# Fitting a nanobody to a phytocyanin domain

How does a binder grip a surface built largely from loops and small side chains? That was the problem posed by this site on a phytocyanin domain-containing protein from the BOP clade of grasses. Glycine, alanine and proline offered little to wrap around, and polar histidines lay among the larger hydrophobic groups.

Target sequence: MWRCLCMSMLFKYSPSAHNVVAVNAAGYKSCSAPRGAKVYKSGSDRVTLARGTNYFICSFPGHCQAGMKIAVTAA

Starting nanobody (VHH): QVQLVESGGGLVQAGGSLRLSCAASGFTEGINLTAWYRQAPGKEREWVAAILSPGGTTRYADSVKGRFTISRDNAKNTVYLQMNSLKPEDTAVYYCNVLKRSGGPFPKDYWGQGTQVTVSA

Folding the sequences together gives this model.
């Protein structure tokens, strides 16, 4: 049975106002990034999803709290 | 129909003050965040300050903390940036940005046309 470990997500955004930071579930809830978190900032990023739930936030001040975040599950 | 109208830019000497306004109209749902960005010639646009709605929590870039104050008048649907102790390095086009919840997975942002601030030595 083929698994979706190679699924990807395309993030398109204005890079002067947003970024994409890979976080864990705690960071998603608290809108904080752990030390050394992977940061995407090109404005058009294709990100390979790991199996399970993947969490991303925008780390620009206030953006995550205003709803600029996503949880996506790849099975 | 959605419009952001910036005003209050101008020429001022170092040490002076200006107040920028961002008047928002045409939004059918509440605004989640309003922010100010600026872009100096030859530089990338940089974030300056933000105010969340609701709650009114404010955030500032280190370069302006203590000199700039962001505030909101909900009755007028207008956000202000009070800029005190202005320096020549504050010279830039200042842009208003609104982050509003949309029907999609990400909030949608809207931008004003910008207002020029020039601080002479």
């Amino acid at each position: 049975m083929w698994r979706c470990l190679c699924m990807s997500m395309l993030f398109k955004y204005s890079p002067s106002a947003h970024n994409v930071v890979a976080v864990n579930a705690a960071g998603y809830k608290s809108c904080s990034a752990p030390r050394g978190a992977k940061v995407y900032k090109s404005g058009s990023d294709r990100v390979t999803l790991a199996r399970g739930t993947n969490y991303f936030i925008c780390s620009f001040p206030g953006h995550c709290q205003a709803g600029m975040k996503i949880a996506v599950t790849a099975a | 129909q959605v419009q952001l109208v910036e005003s209050g830019g101008g020429l001022v000497q170092a040490g002076g003050s200006l107040r920028l306004s961002c008047a928002a109209s045409g939004f059918t749902e509440g605004i989640n965040l309003t922010a100010w960005y600026r872009q100096a010639p030859g530089k990338e646009r940089e974030w300056v300050a933000a105010i969340l709605s609701p709650g009114g929590t404010t955030r500032y870039a280190d370069s302006v903390k203590g000199r700039f104050t962001i505030s909101r008048d909900n009755a007028k649907n207008t956000v202000y940036l009070q800029m005190n102790s202005l320096k020549p390095e504050d010279t830039a086009v200042y842009y208003c940005n609104v982050l509003k919840r949309s029907g999609g997975p990400f909030p949608k942002d809207y931008w004003g046309q910008g207002t020029q601030v020039t601080v002479s030595a």

Every structure and outcome here came from computation, with nothing measured in an assay. Each variant was made from, and compared with, the incumbent, meaning the best design up to that point. Numbering is sequential along each chain, and residues belong to the binder unless marked as the target's.

## 1. L33->M + L99->D

Of the incumbent and this variant, the better predicted binder was the incumbent. L33 in CDR1 had rested against target G62, H63 and A66, and L99 in CDR3 against target H63. The variant could not be placed reliably. Burying a carboxylate may have been costly, though the methionine could also have contributed.

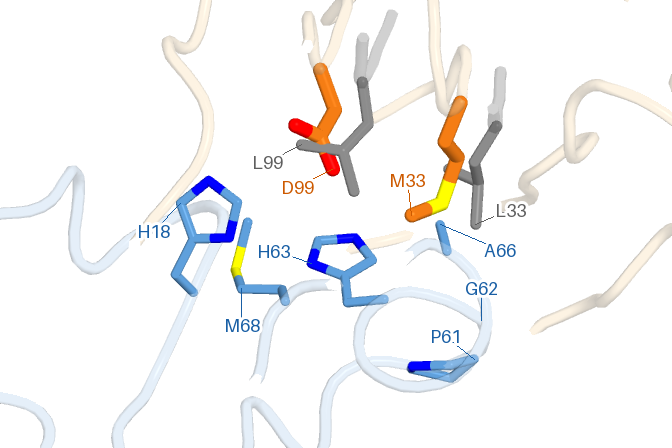
L33->M + L99->D near target G62, H63 and A66, with old side chains gray, new ones orange and target residues blue. Throughout, dashed lines are the polar contacts of just the one model drawn; the text follows the consensus of the predictions, so the two can differ.

## 2. A50->F + F106->L

The bottom line was improved predicted binding, and both swaps were kept. In CDR2, A50 had only grazed target P61, whereas F50 covered target P61 and G62. In CDR3, L106 retained target M68 while trading target F11 and I70 for K69. N97 also gained a hydrogen bond to target H63. Neither swap could be credited alone.

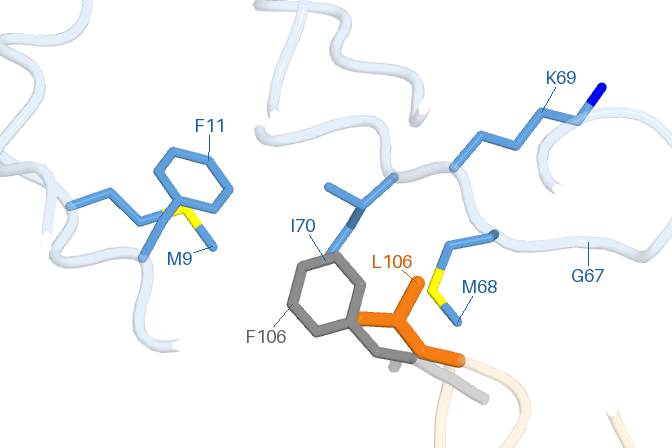
F106->L beside target F11, M68, K69 and I70.

## 3. N32->R + P54->R + R59->H

Versus the incumbent, this variant was predicted to bind about equally well, and it was not kept. R32 reproduced the asparagine's contact with target A66, including the hydrogen bond to its backbone. Positions 54 and 59 made no lasting contact before or after, consistent with the tie.

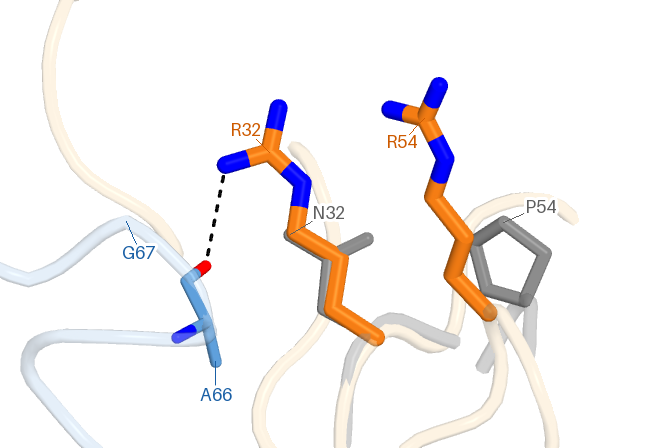
N32->R + P54->R with target A66 and G67.

## 4. N32->L + F50->A + R59->H

This variant far outperformed the incumbent in predicted binding and replaced it. L32 met target A66 without the hydrogen bond, A50 went back to grazing target P61, and H59 reached that proline. L33, Y37 and W47 gained target H63, A17 and F60, respectively. Better seating of the whole face may have outweighed the losses, which included N97's hydrogen bond.

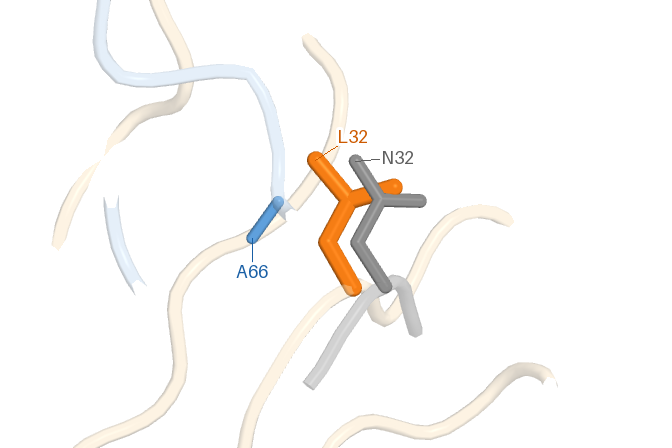
N32->L next to target A66.

## 5. A50->G + L99->F + L106->E

The outcome for predicted engagement was a large loss. F99 kept target H18 and M68 but lost target H63, E106 gave up target M68 and K69, and G50 no longer brushed target P61. Glutamate probably made a poor substitute for nonpolar packing, even with a lysine nearby.

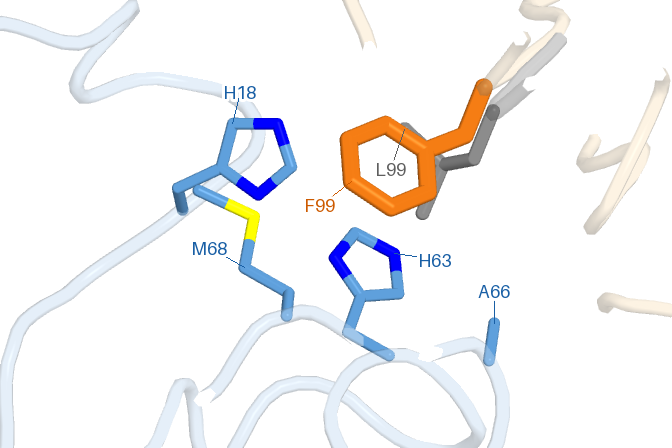
L99->F among target H18, H63, A66 and M68.

## 6. L33->I + D109->N

This variant was modelled as a severely compromised binder. I33 touched the same residues as the leucine, and N109 still hydrogen-bonded to target H18. However, L52 lost target Q65 and A66, and P105 lost target I70. Altered branching or the missing charge may have disturbed the wider fit.

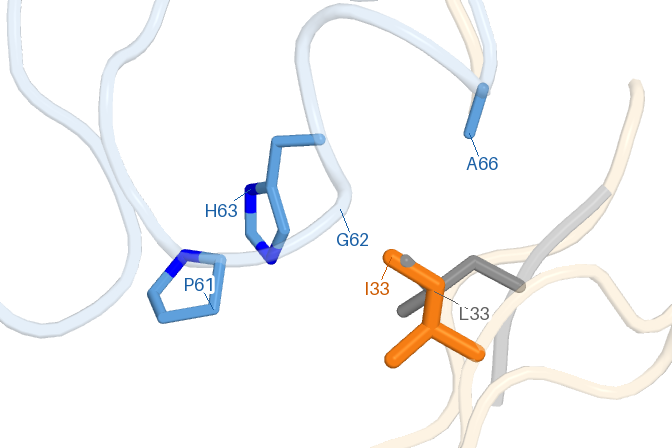
L33->I beside target P61, G62, H63 and A66.

## 7. L32->Y + L33->W + P105->K

Of the two designs, the incumbent was by far the better predicted binder. Both leucines had leaned on target A66, and P105 on target I70. No dependable pose emerged, so crowding by two adjacent aromatic rings remained only a guess.

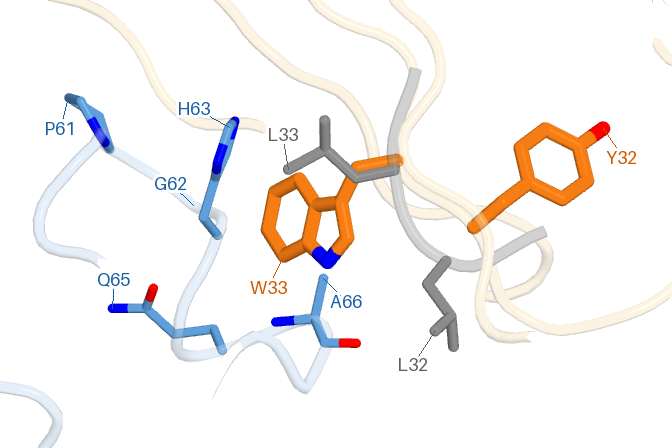
L32->Y + L33->W near target G62, H63, Q65 and A66.

## 8. H59->M + L99->W

The verdict was much poorer predicted binding. H59 had met target P61, while L99 had sat between target H18, H63 and M68. An indole may have been too bulky there, but the variant's placement was too uncertain to tell.

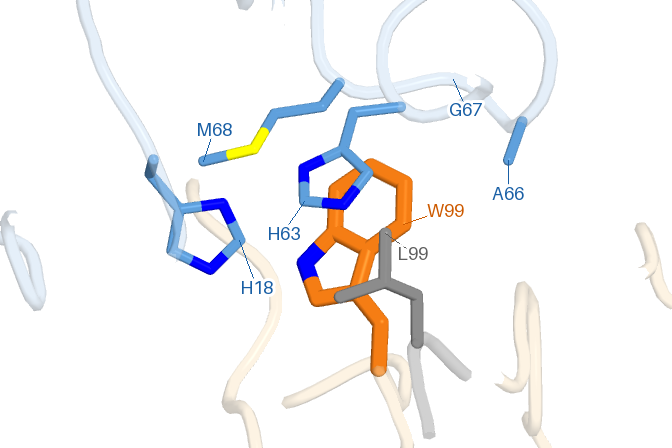
L99->W with target H18, H63 and M68.

## 9. L106->I + P107->V

Against the incumbent, this variant was expected to bind far worse. I106 let go of target M68 and K69. P107 had lain across target G67 and M68, whereas valine only skimmed the methionine. Proline's restricted backbone may have been holding this stretch of CDR3 in shape.

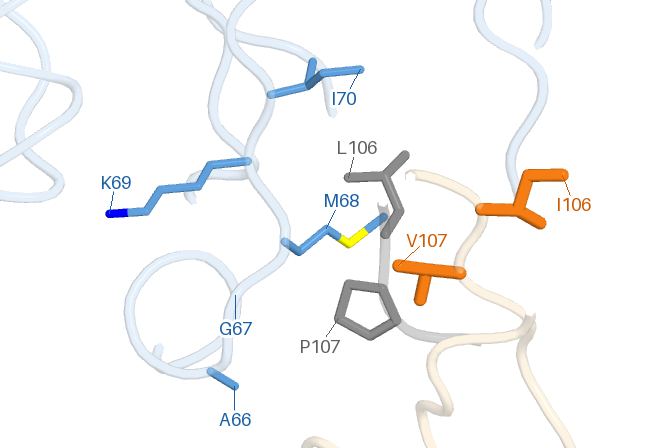
L106->I + P107->V along target G67, M68 and K69.

## 10. A50->P + L99->F

This pair underperformed the incumbent in predicted binding. P50 grazed target P61 as alanine had, and F99 retained the leucine's partners. Elsewhere, L52 lost target A66 and D109 lost its packing against target H18, suggesting that the swaps were accommodated at other residues' expense.

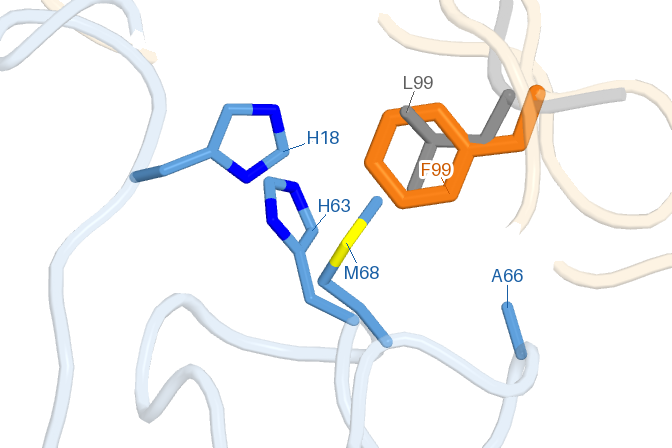
L99->F beside target H18, H63, A66 and M68.

## 11. L33->F + L99->W + P107->I

Predicted engagement suffered a large loss, and the nanobody adopted a different pose. F33 moved to target G67 and M68, and W99 met target Y13 and hydrogen-bonded to target H18. I107 formed backbone hydrogen bonds with target L10 and K12. These new interactions apparently did not make up for the original fit.

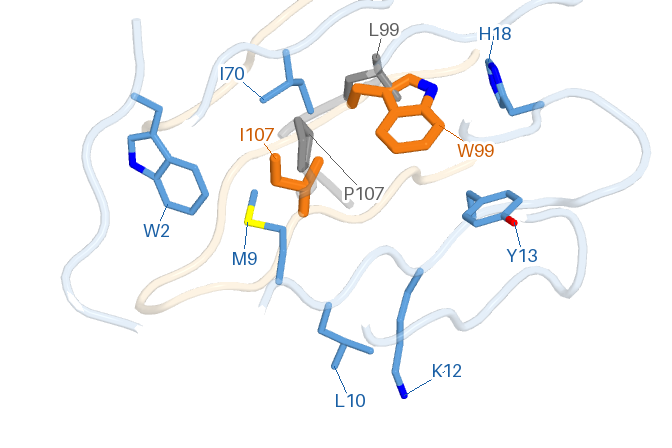
L99->W + P107->I near target L10, K12, Y13 and H18, with the old binder laid onto the new pose.

## 12. L33->E + L52->F

In the predictions, this variant behaved as a badly weakened binder. The two leucines had shared target G62 and A66, with L52 also reaching target Q65. The variant had no trustworthy pose. A charge and a rigid ring may both have suited that small-residue patch poorly.

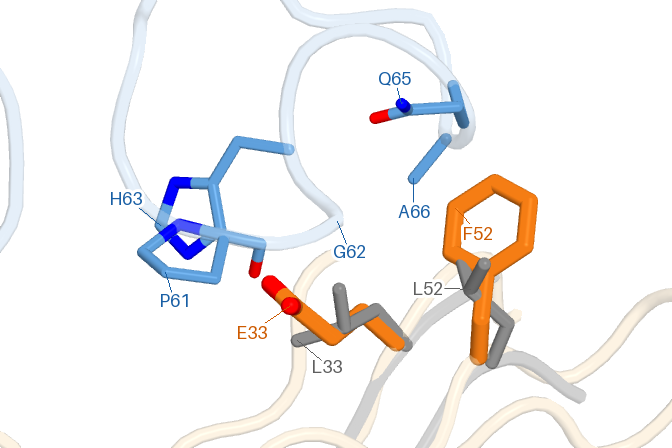
L33->E + L52->F near target G62, Q65 and A66, with the variant laid onto the earlier design's pose.

## 13. T34->I + L106->P

Between the two, the incumbent was the better predicted binder. Position 34 made no sustained contact in either form. P106 held target M68 but not K69, and L52 lost target Q65. Either swap could have acted indirectly through loop shape.

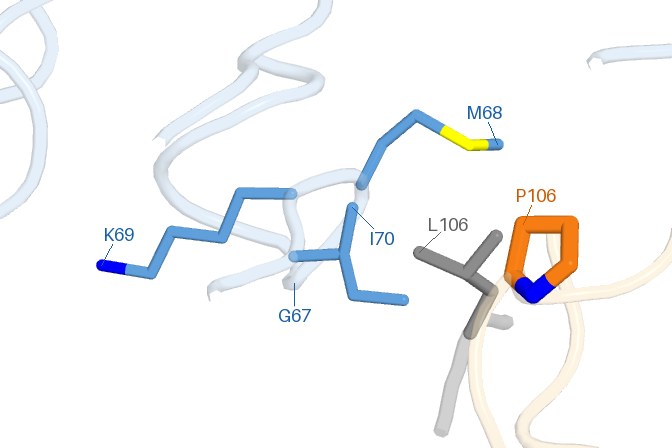
L106->P beside target G67, M68, K69 and I70.

## 14. L32->R + L106->V

The bottom line was better predicted binding, and this variant became the incumbent. R32 lay against target A66 as leucine had, while V106 kept target M68 and released target K69. With no new interaction, the contacts did not explain the gain.

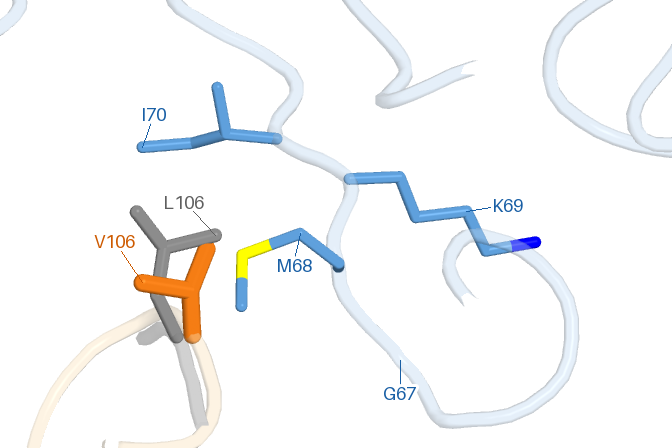
L106->V beside target G67, M68, K69 and I70.

## 15. L33->V + L52->V + P105->L

Compared with the incumbent, this variant was predicted to bind much worse. V33 lost target A66, while V52 lost target Q65 and A66 and only brushed target G62. L105 reached well beyond the proline's partner, target I70, to residues including target F11, V20 and F56. That broader contact did not rescue the design, perhaps because the valines lacked reach.

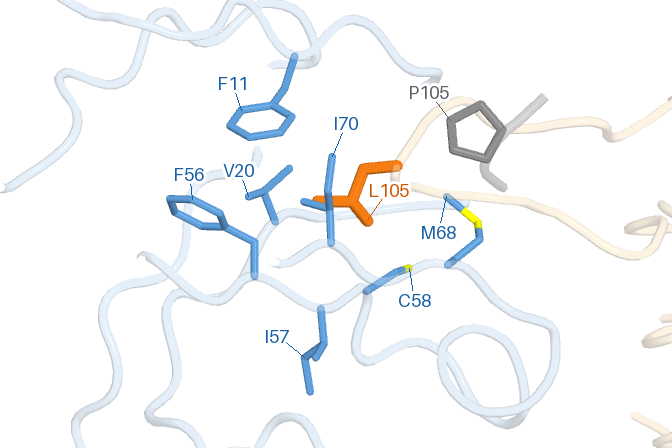
P105->L among target F11, V20, F56 and I70, with the old binder laid onto the new pose.

## 16. A50->E + V106->L + P107->I

This combination fell far short of the incumbent in predicted binding. E50 gained a hydrogen bond to the backbone of target G62, and I107 kept the proline's partners. However, position 106 left target M68, W47 lost target F60, and L52 lost target Q65 and A66. The hydrogen bond seemingly could not repay the lost packing.

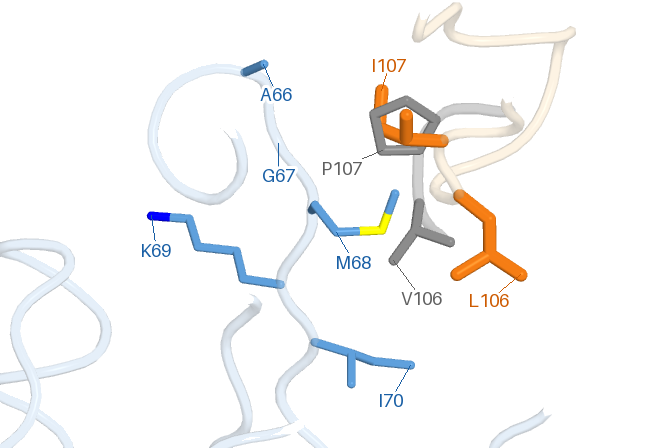
V106->L + P107->I along target G67, M68, K69 and I70.

## 17. L52->Q + L99->N

The result was a large loss of predicted engagement. Of the leucines' partners, Q52 kept only target G62 and N99 only target M68. The pose shifted, bringing R32 and L33 onto target M68 as V106 and P107 came off it. Polar amides probably could not replace the hydrophobic anchors.

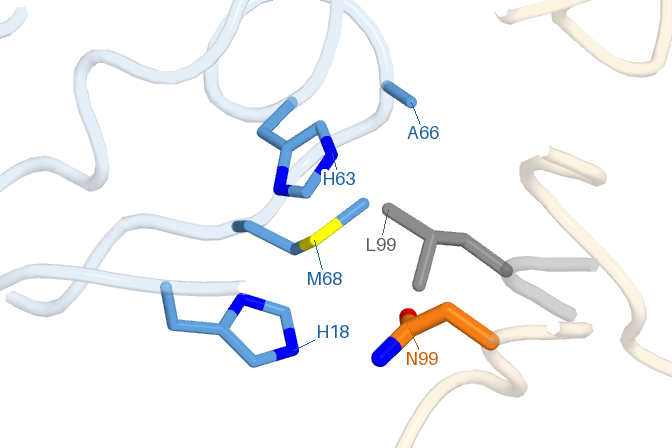
L99->N among target H18, H63, A66 and M68.

## 18. A50->S + L52->P + D109->L

This variant was modelled as a greatly impaired binder. S50 still skimmed target P61, but P52 lost the leucine's hold on target G62, Q65 and A66. L109 could not supply the aspartate's hydrogen bond to target H18. Two separate supports appeared to have gone together.

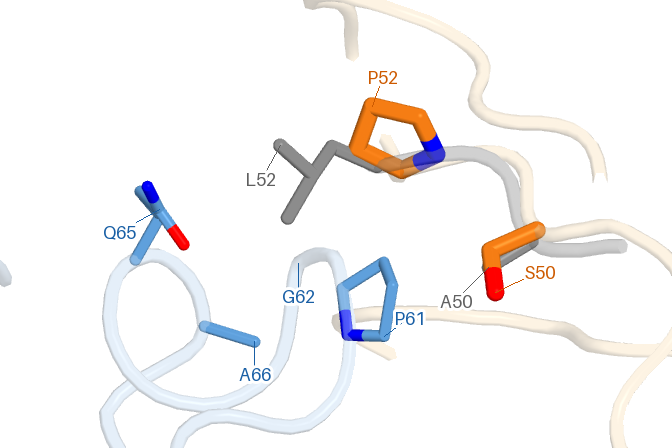
A50->S + L52->P near target P61, G62, Q65 and A66.

## 19. V106->L + D109->H

Of the two, the incumbent was much the better predicted binder. L106 regained target K69 and H109 kept a hydrogen bond to target H18, but L99 lost target H18 and W111 lost target A17. Because L106 had served in earlier incumbents, the histidine was the likelier cause, though it was never tested alone.

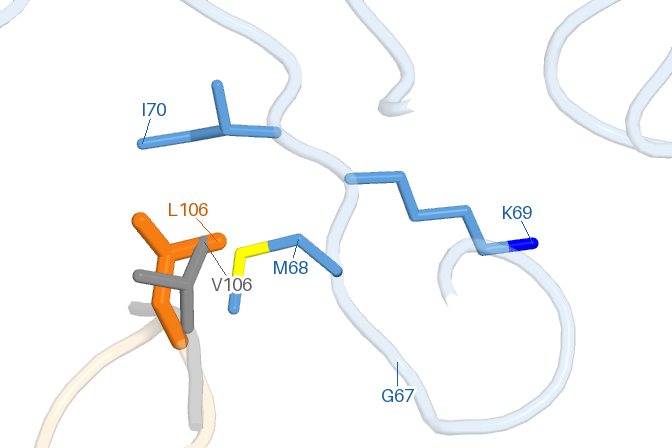
V106->L beside target G67, M68, K69 and I70.

## What this target wanted from a binder

The best design was variant 14, predicted to bind far better than the start. Its net swaps were N32->R + R59->H + F106->V.

Final sequence: QVQLVESGGGLVQAGGSLRLSCAASGFTEGIRLTAWYRQAPGKEREWVAAILSPGGTTHYADSVKGRFTISRDNAKNTVYLQMNSLKPEDTAVYYCNVLKRSGGPVPKDYWGQGTQVTVSA

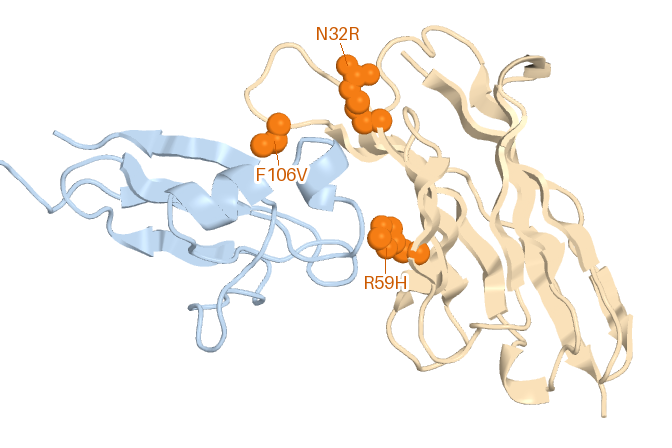
The whole final complex, with the target pale blue, the binder pale orange and side chains that differ from the start as orange spheres.

The predictions favored leucines at 33, 52 and 99. L33 and L52 covered the patch around target G62 and A66, while L99 bridged target H18, H63 and M68. They also favored prolines at 105 and 107, against target I70 and target G67 and M68, respectively. Aspartate was preferred at 109, even over residues that kept its hydrogen bond to target H18. Framework residues Y37, R45, W47 and W111 completed the interface but were never varied.

There was more freedom at 32, where leucine and arginine both appeared in improved designs, and at 106, where leucine and valine did. The best design paired a small A50 with H59 beside target P61.

Since swaps always came in groups, these preferences were inferences. On that evidence, the predictions argued against aromatic, polar or beta-branched replacements for the three central leucines, against removing either proline, and against accepting new contacts at the cost of the existing fit.